Q: What is the starting design, and how does it sit on its target?

A: It is a nanobody against a thioredoxin-like negative regulator of GroEL from Pseudoteredinibacter isoporae, possibly a single domain of that protein. All structures and binding changes here are predicted, not measured. Numbering runs sequentially along each chain.

Target: MSNRLIELSKSGHTSNPPLLLLWFSAQWCGPCRTMIPVFNQAQDSYAEVMNIIKVDVDQEQQLVSEFGIRAVPSFVLVGPNGVVDSRSGLAGYEELSQWFDHHLATFQN

Starting nanobody: QVQLQESGGGLVQPGGSLRLSCAASGSDFSKYAMGWYRQPPGKQREWVATIYSDGTEDYADSVKGRFAISRDNAKNTVYLQMNDLKPEDTAVYYCNAIRHGRQSWGQGTQVTVSS

Predicted complex (target, then binder):
């Protein structure tokens, strides 16, 4: 896990949640802008179990390279032992929440 | 929030079958991912099977082909059909529900496989 990723995993959270979500986005990305309400809803719903970090691909080029990001929006779930899963493309809140819950059920026990 | 209550545990001989039920109360049962976990004597709780809101099923390798998870959304109930039971399946079985990262657990039901 890179030093930058470790730094981001600690920002803005009161505990050590089991999962970290990296949301790769860019200011020039129209679909990324449409997902802002979905991102906000996910942060509210998952605050105690997942740390959700928005990563600007123009500012975090080391992370983009580390995770092989080729398109935005992209989503990477990171657990205690590294990358758990990833996906790319536009998604609604219900679709993302089912994906999160799939992995959270495994890690919270 | 959902509340869960398991039933159907008991004593069974090796090779036998049992069907566990987990009744859920509360709203939005159909939107939950439902699962079964077990805690063998002196061991940590381990995952057994999950059935997602879209009906997709997933199983631990140790139970594939012997156990079947199912759900009945009209009855707010999830089931675990356990066939070809082995002494290694002896455990307290727990029902689990998760939605929006929040989990609920039942109290557990004992399954004992012994000759």
């Amino acid at each position: 896990m890179s030093n930058r990723l470790i730094e981001l995993s600690k920002s803005g959270h009161t505990s050590n949640p089991p999962l970290l979500l990296l949301w790769f986005s860019a200011q020039w990305c129209g679909p990324c802008r449409t997902m802002i309400p979905v991102f906000n809803q996910a942060q509210d719903s998952y605050a105690e179990v997942m740390n959700i970090i928005k990563v600007d691909v123009d500012q975090e080029q080391q992370l983009v390279s580390e995770f092989g990001i080729r398109a935005v929006p992209s989503f990477v779930l990171v657990g205690p032992n590294g990358v758990v899963d990833s996906r790319s493309g536009l998604a609604g809140y219900e679709e993302l929440s089912q994906w999160f819950d799939h992995h959270l059920a495994t890690f919270q026990n | 929030q959902v509340q869960l209550q398991e039933s159907g545990g008991g004593l069974v001989q090796p090779g036998g079958s049992l069907r566990l039920s987990c009744a859920a109360s509360g709203s939005d049962f159909s939107k939950y991912a439902m699962g079964w976990y077990r805690q063998p004597p002196g061991k940590q709780r381990e995952w057994v099977a999950t059935i997602y809101s879209d009906g997709t099923e997933d199983y631990a390798d140790s139970v594939k082909g012997r156990f079947a998870i199912s759900r009945d959304n009209a009855k707010n109930t999830v089931y675990l059909q356990m066939n070809d039971l082995k002494p290694e399946d002896t455990a307290v079985y727990y029902c689990n529900a998760i939605r929006h990262g929040r989990q609920s657990w039942g109290q557990g039901t004992q399954v004992t496989v012994s000759s």

The binder's CDR3 lies along the target's last helix. I98 rests against target D101, L104 and A105, H100 against target Y93, and the backbone of H100 and G101 hydrogen-bonds to target D101. R102 forms a salt bridge with target E48, and Q103 bonds to target Q108. Outside CDR3, Y52 meets target H102 and W105 meets target N109.

Q: How does R99N/H100F change affinity for the target?

A: It is predicted to lower it sharply. R99 only grazes target D101, whereas H100 lies against target Y93. The variant has no reliable pose, and either the lost arginine charge or the less polar ring could be responsible.

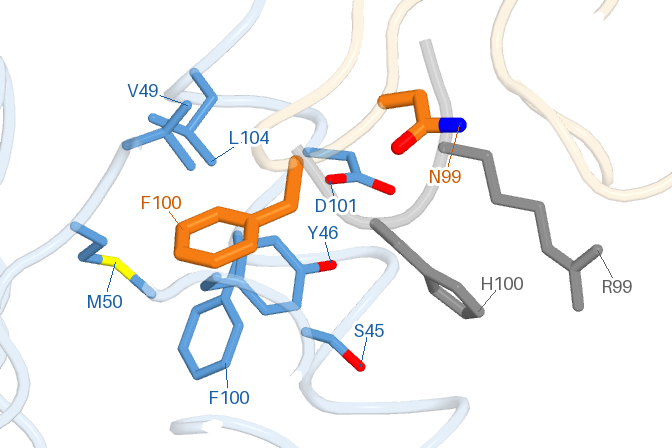
R99N/H100F overlaid on the earlier pose near target Y46 and D101, with old side chains gray, new ones orange and target residues blue. The close-ups each come from a single predicted structure, whose polar contacts are dashed; some don't hold up in repeat predictions, and the text doesn't count them.

Q: Does I98L/Q103N disrupt the binder's association with the target?

A: No, association is predicted to improve, making this the best design so far. Leucine keeps isoleucine's partners, and the shorter N103 keeps the hydrogen bond to target Q108 but not the packing. The pose shifts: binder W47 replaces W105 against target N109, and Y52 reaches target A105. This step cannot separate the two replacements.

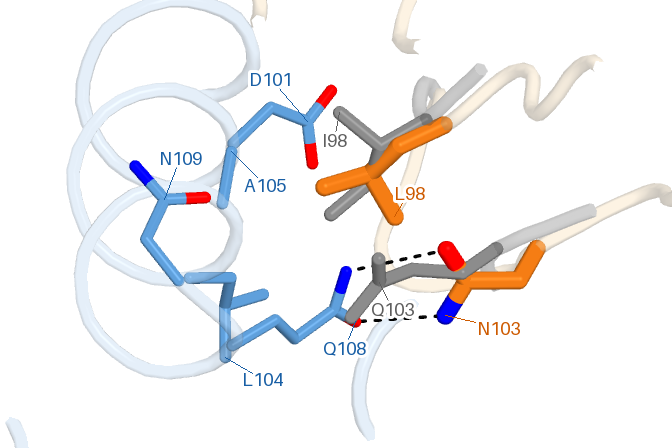
I98L/Q103N beside target L104, A105 and Q108.

Q: What's the likely effect of R102Y?

A: A large loss in predicted binding. In the shifted pose R102 merely brushes target S45, and tyrosine leaves no dependable complex. That faint contact does not explain the loss.

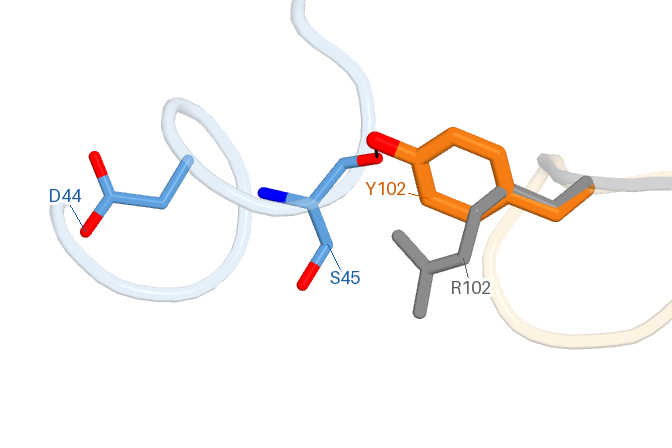
R102Y near target D44 and S45.

Q: How does L98S change affinity?

A: The computed affinity falls steeply. L98 covers target D101, L104 and A105, and with serine no convincing pose emerges. A small polar group presumably cannot fill this largely nonpolar patch.

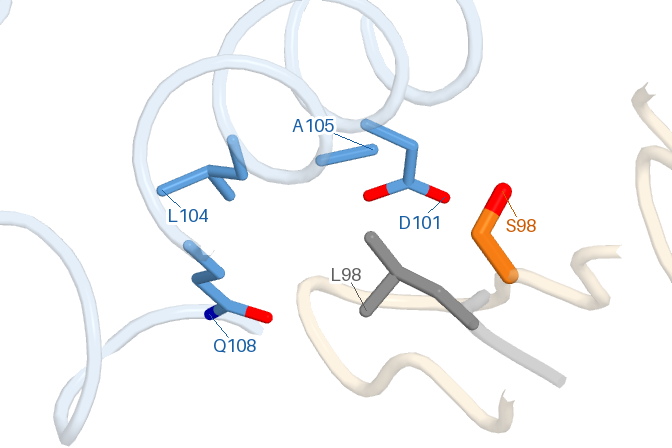
L98S facing target D101, L104 and A105.

Q: Does S53N/L98H disrupt association?

A: Yes, severely, the predictions say. S53 hardly meets target Q98, while L98 is well packed, and the variant's placement is uncertain. A polar ring on leucine's patch is the likelier culprit, though it is not tested alone.

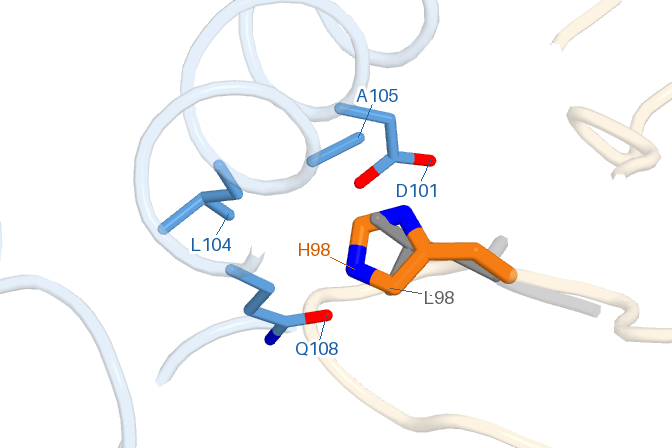
L98H facing target D101, L104 and A105.

Q: What's the likely effect of S53R/R99Y?

A: No real change is expected, so neither is kept. R53 extends to a salt bridge with target E94, a hydrogen bond to S97 and packing on Q98. But R99, which by now pairs with that same glutamate, becomes a tyrosine that scarcely touches the target. Gains and losses may cancel.

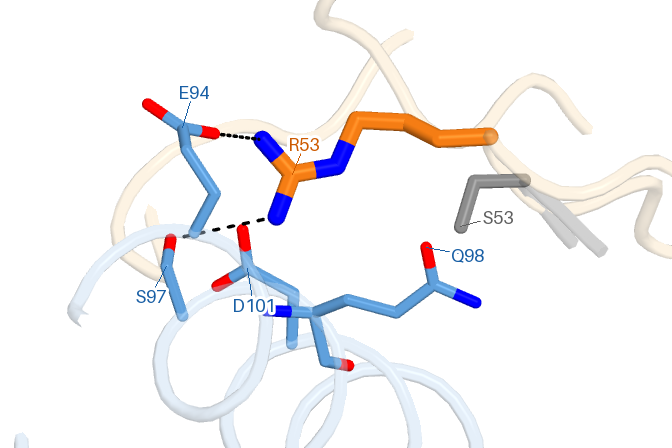
S53R near target E94, S97 and Q98.

Q: How does R102S change affinity?

A: It is expected to raise it, and the replacement joins the best design so far. Serine makes no lasting contact where arginine skimmed target S45. Elsewhere, framework residue Y37 gains hydrogen bonds to target Q108 and the A105 backbone, while W47 leaves target N109. A small side chain may let the binder settle better.

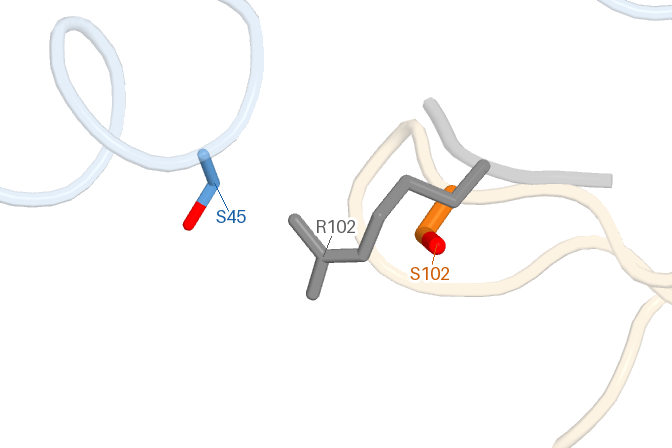
R102S near target S45.

Q: Does Y52H/L98I disrupt association?

A: Yes, a major disruption is expected. Y52 leans on target H102 and bonds to its backbone, and L98 sits on target D101 and A105. With both replaced, no trustworthy pose remains to show which matters.

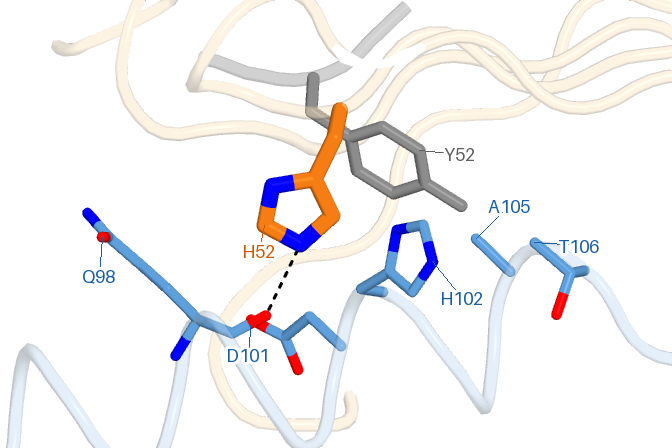
Y52H near target H102, A105 and T106.

Q: What's the likely effect of N103R?

A: Little difference is predicted, so asparagine stays. Arginine trades the bond to target Q108 for bonds to the backbone of target L104, F107 and N109. Binder Y37 and R45 lose bonds in that region, so the new ones may merely substitute for old ones.

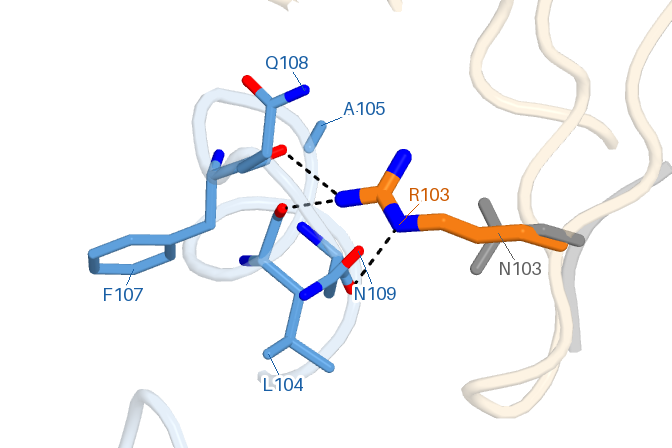
N103R beside target L104, F107, Q108 and N109.

Q: How does G101A change affinity?

A: The modelled affinity drops a great deal. The glycine backbone hydrogen-bonds to target Y46 and D101. Alanine keeps the D101 bond but presses against Y46 instead of bonding to it, and binder Y37 loses its hold on target A105 and Q108. Even a methyl group seems enough to displace the binder.

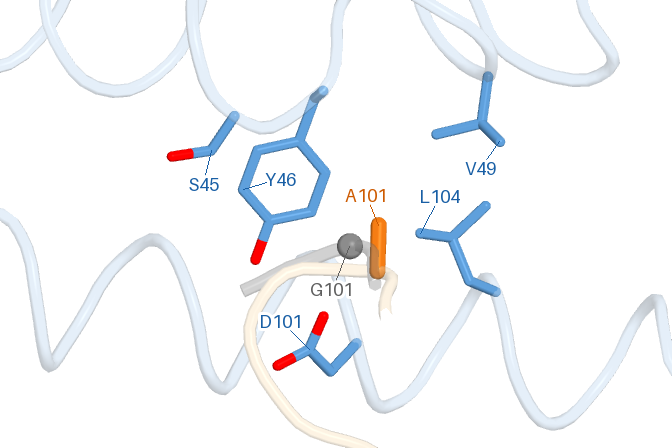
G101A beside target Y46 and D101.

Q: Does L98W disrupt association?

A: Yes, it is predicted to suffer badly. Leucine's fit against target D101 and A105 gives way to no clear pose. Tryptophan is hydrophobic too, but plausibly too bulky to lie against this helix.

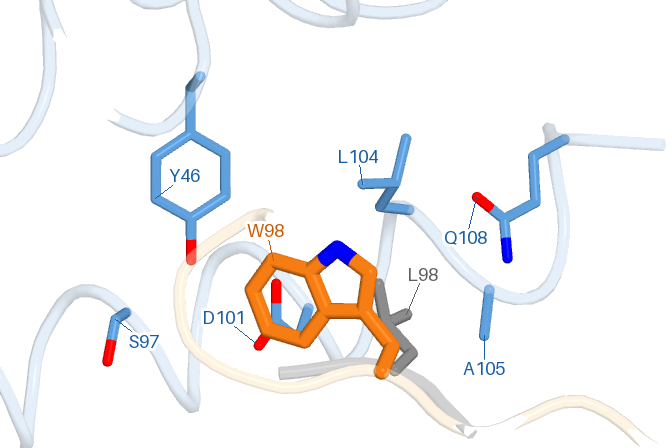
L98W overlaid on the earlier pose near target D101, L104 and A105.

Q: What's the likely effect of G101K?

A: A heavy loss is expected. Glycine's backbone bonds to target Y46 and D101 have no counterpart, since the variant cannot be placed reliably. Nearby acidic target residues might attract lysine, but there appears to be no room for it.

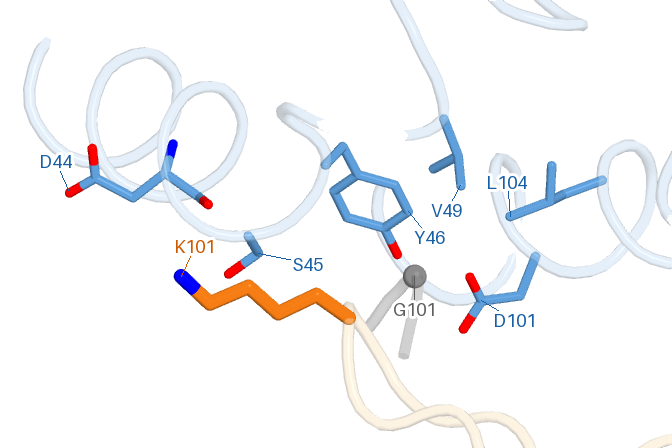
G101K overlaid on the earlier pose near target D44, Y46 and D101.

Q: How does G101E change affinity?

A: It is predicted to lower it greatly, again without a credible pose. Both charges and neutral alanine fare poorly, which points to crowding near target Y46, or a backbone shape that needs glycine.

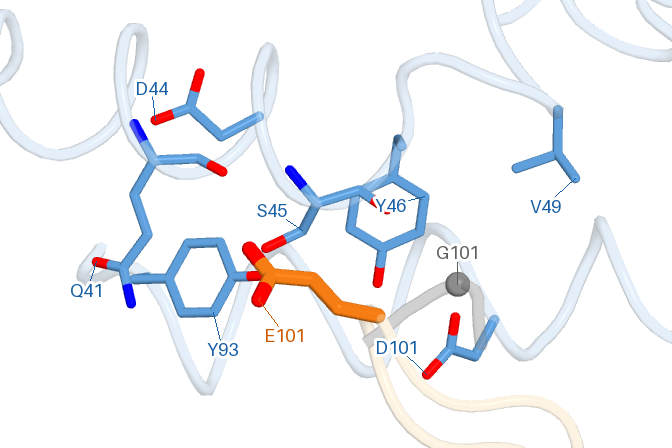
G101E overlaid on the earlier pose near target Y46 and D101.

Q: Does H100L disrupt association?

A: Yes, strongly, in the prediction. Besides its backbone bond to target D101, H100 rests on target Y93 and now hydrogen-bonds to target E94. Leucine offers neither a flat ring nor a polar side chain, which may be why no firm pose results.

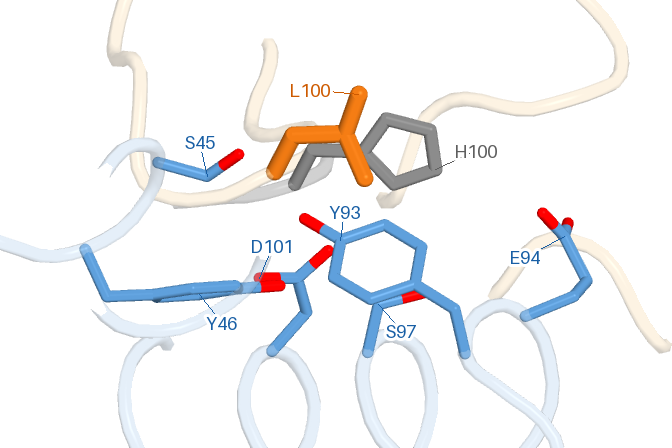
H100L near target Y93, E94 and D101.

Q: What's the likely effect of L98Y/H100V?

A: Binding is predicted to be much weaker. The pair puts a large ring where leucine meets target A105 and removes the histidine that bonds to target E94. The pose is unresolved, and either replacement might suffice.

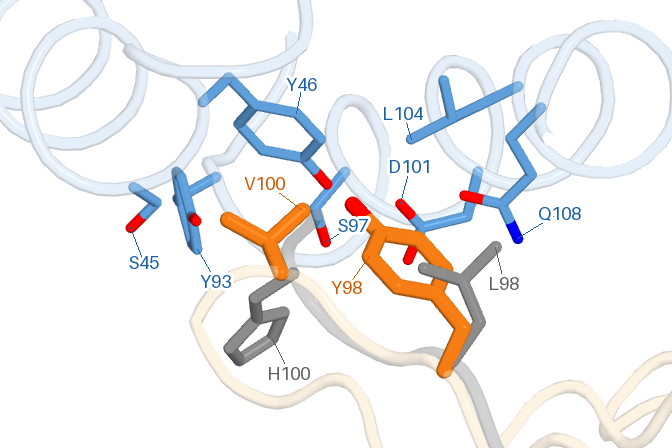
L98Y/H100V overlaid on the earlier pose near target Y93, D101 and L104.

Q: How does Y52W/G101R change affinity?

A: It cuts the computed affinity drastically. Both positions grow, one against target H102 and the other against target Y46 and D101, and no stable placement is found. Given the other replacements of G101, arginine could explain this alone, so little is learned about tryptophan.

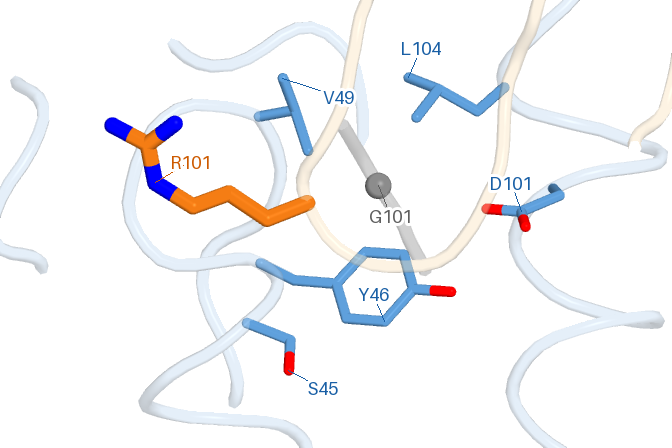
G101R overlaid on the earlier pose near target Y46 and D101.

Q: Does L98I alone disrupt association?

A: Yes, the predicted loss is large. Isoleucine still touches target A105 but lets go of D101, and binder Y37 and R45 lose bonds to the target backbone. The isomers differ in where they branch, so shape seems decisive. This suggests leucine contributed to the earlier I98L/Q103N gain, though the surrounding design has since changed.

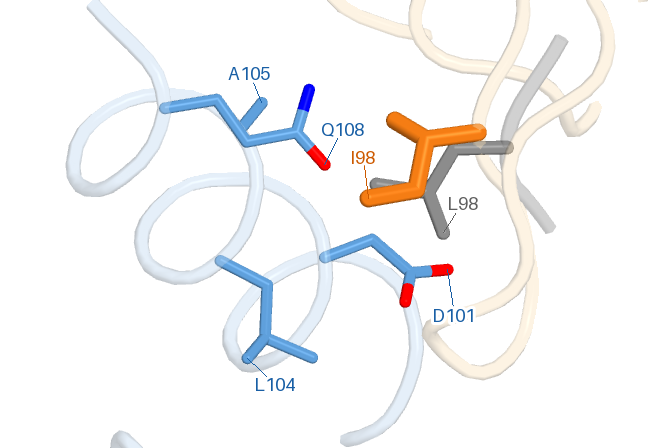
L98I facing target D101, L104 and A105.

Q: What's the likely effect of Y52T?

A: A gain in predicted binding, and the replacement is kept. Threonine still packs against target H102 but gives up tyrosine's bond to its backbone, while binder D58 gains a hydrogen bond to that histidine. Removing the large ring may let the aspartate approach.

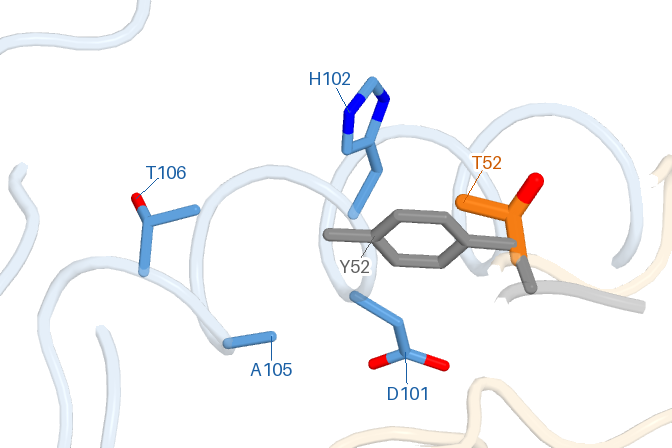
Y52T beside target H102 and A105.

Q: Which design comes out best overall?

A: The one carrying Y52T/I98L/R102S/Q103N, which is predicted to bind far better than the start, with a confidently modelled interface.

Final nanobody: QVQLQESGGGLVQPGGSLRLSCAASGSDFSKYAMGWYRQPPGKQREWVATITSDGTEDYADSVKGRFAISRDNAKNTVYLQMNDLKPEDTAVYYCNALRHGSNSWGQGTQVTVSS

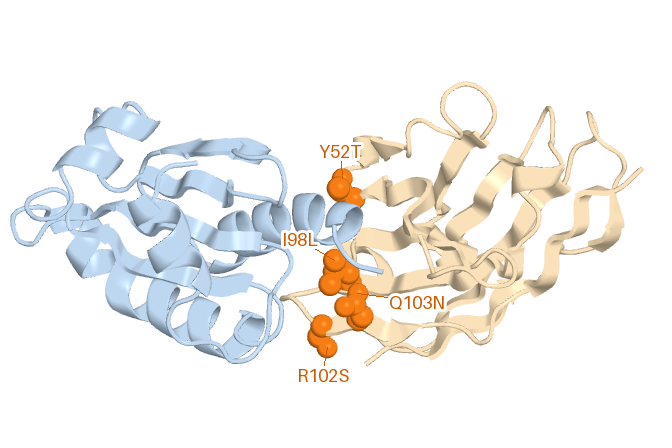
The final complex, with the target pale blue, the binder pale orange and side chains that differ from the start as orange spheres.

Q: What does this target want from a binder?

A: The predictions favor a closely fitted CDR3: leucine at 98 against target D101, L104 and A105, histidine at 100 to meet target Y93 and E94, and glycine at 101 so the backbone can bond to target Y46 and D101. R99 supplies a salt bridge to target E94, though it is never replaced alone.

Around that core, they favor small polar side chains: serine at 102, and threonine at 52, which shares target H102 with binder D58. At 103, asparagine or arginine can hydrogen-bond to the target's tail, which framework residues Y37, R45 and W105 also hold.

They argue against adding a side chain at 101, changing leucine's size or branching at 98, a purely aliphatic residue at 100, and tyrosine at 102.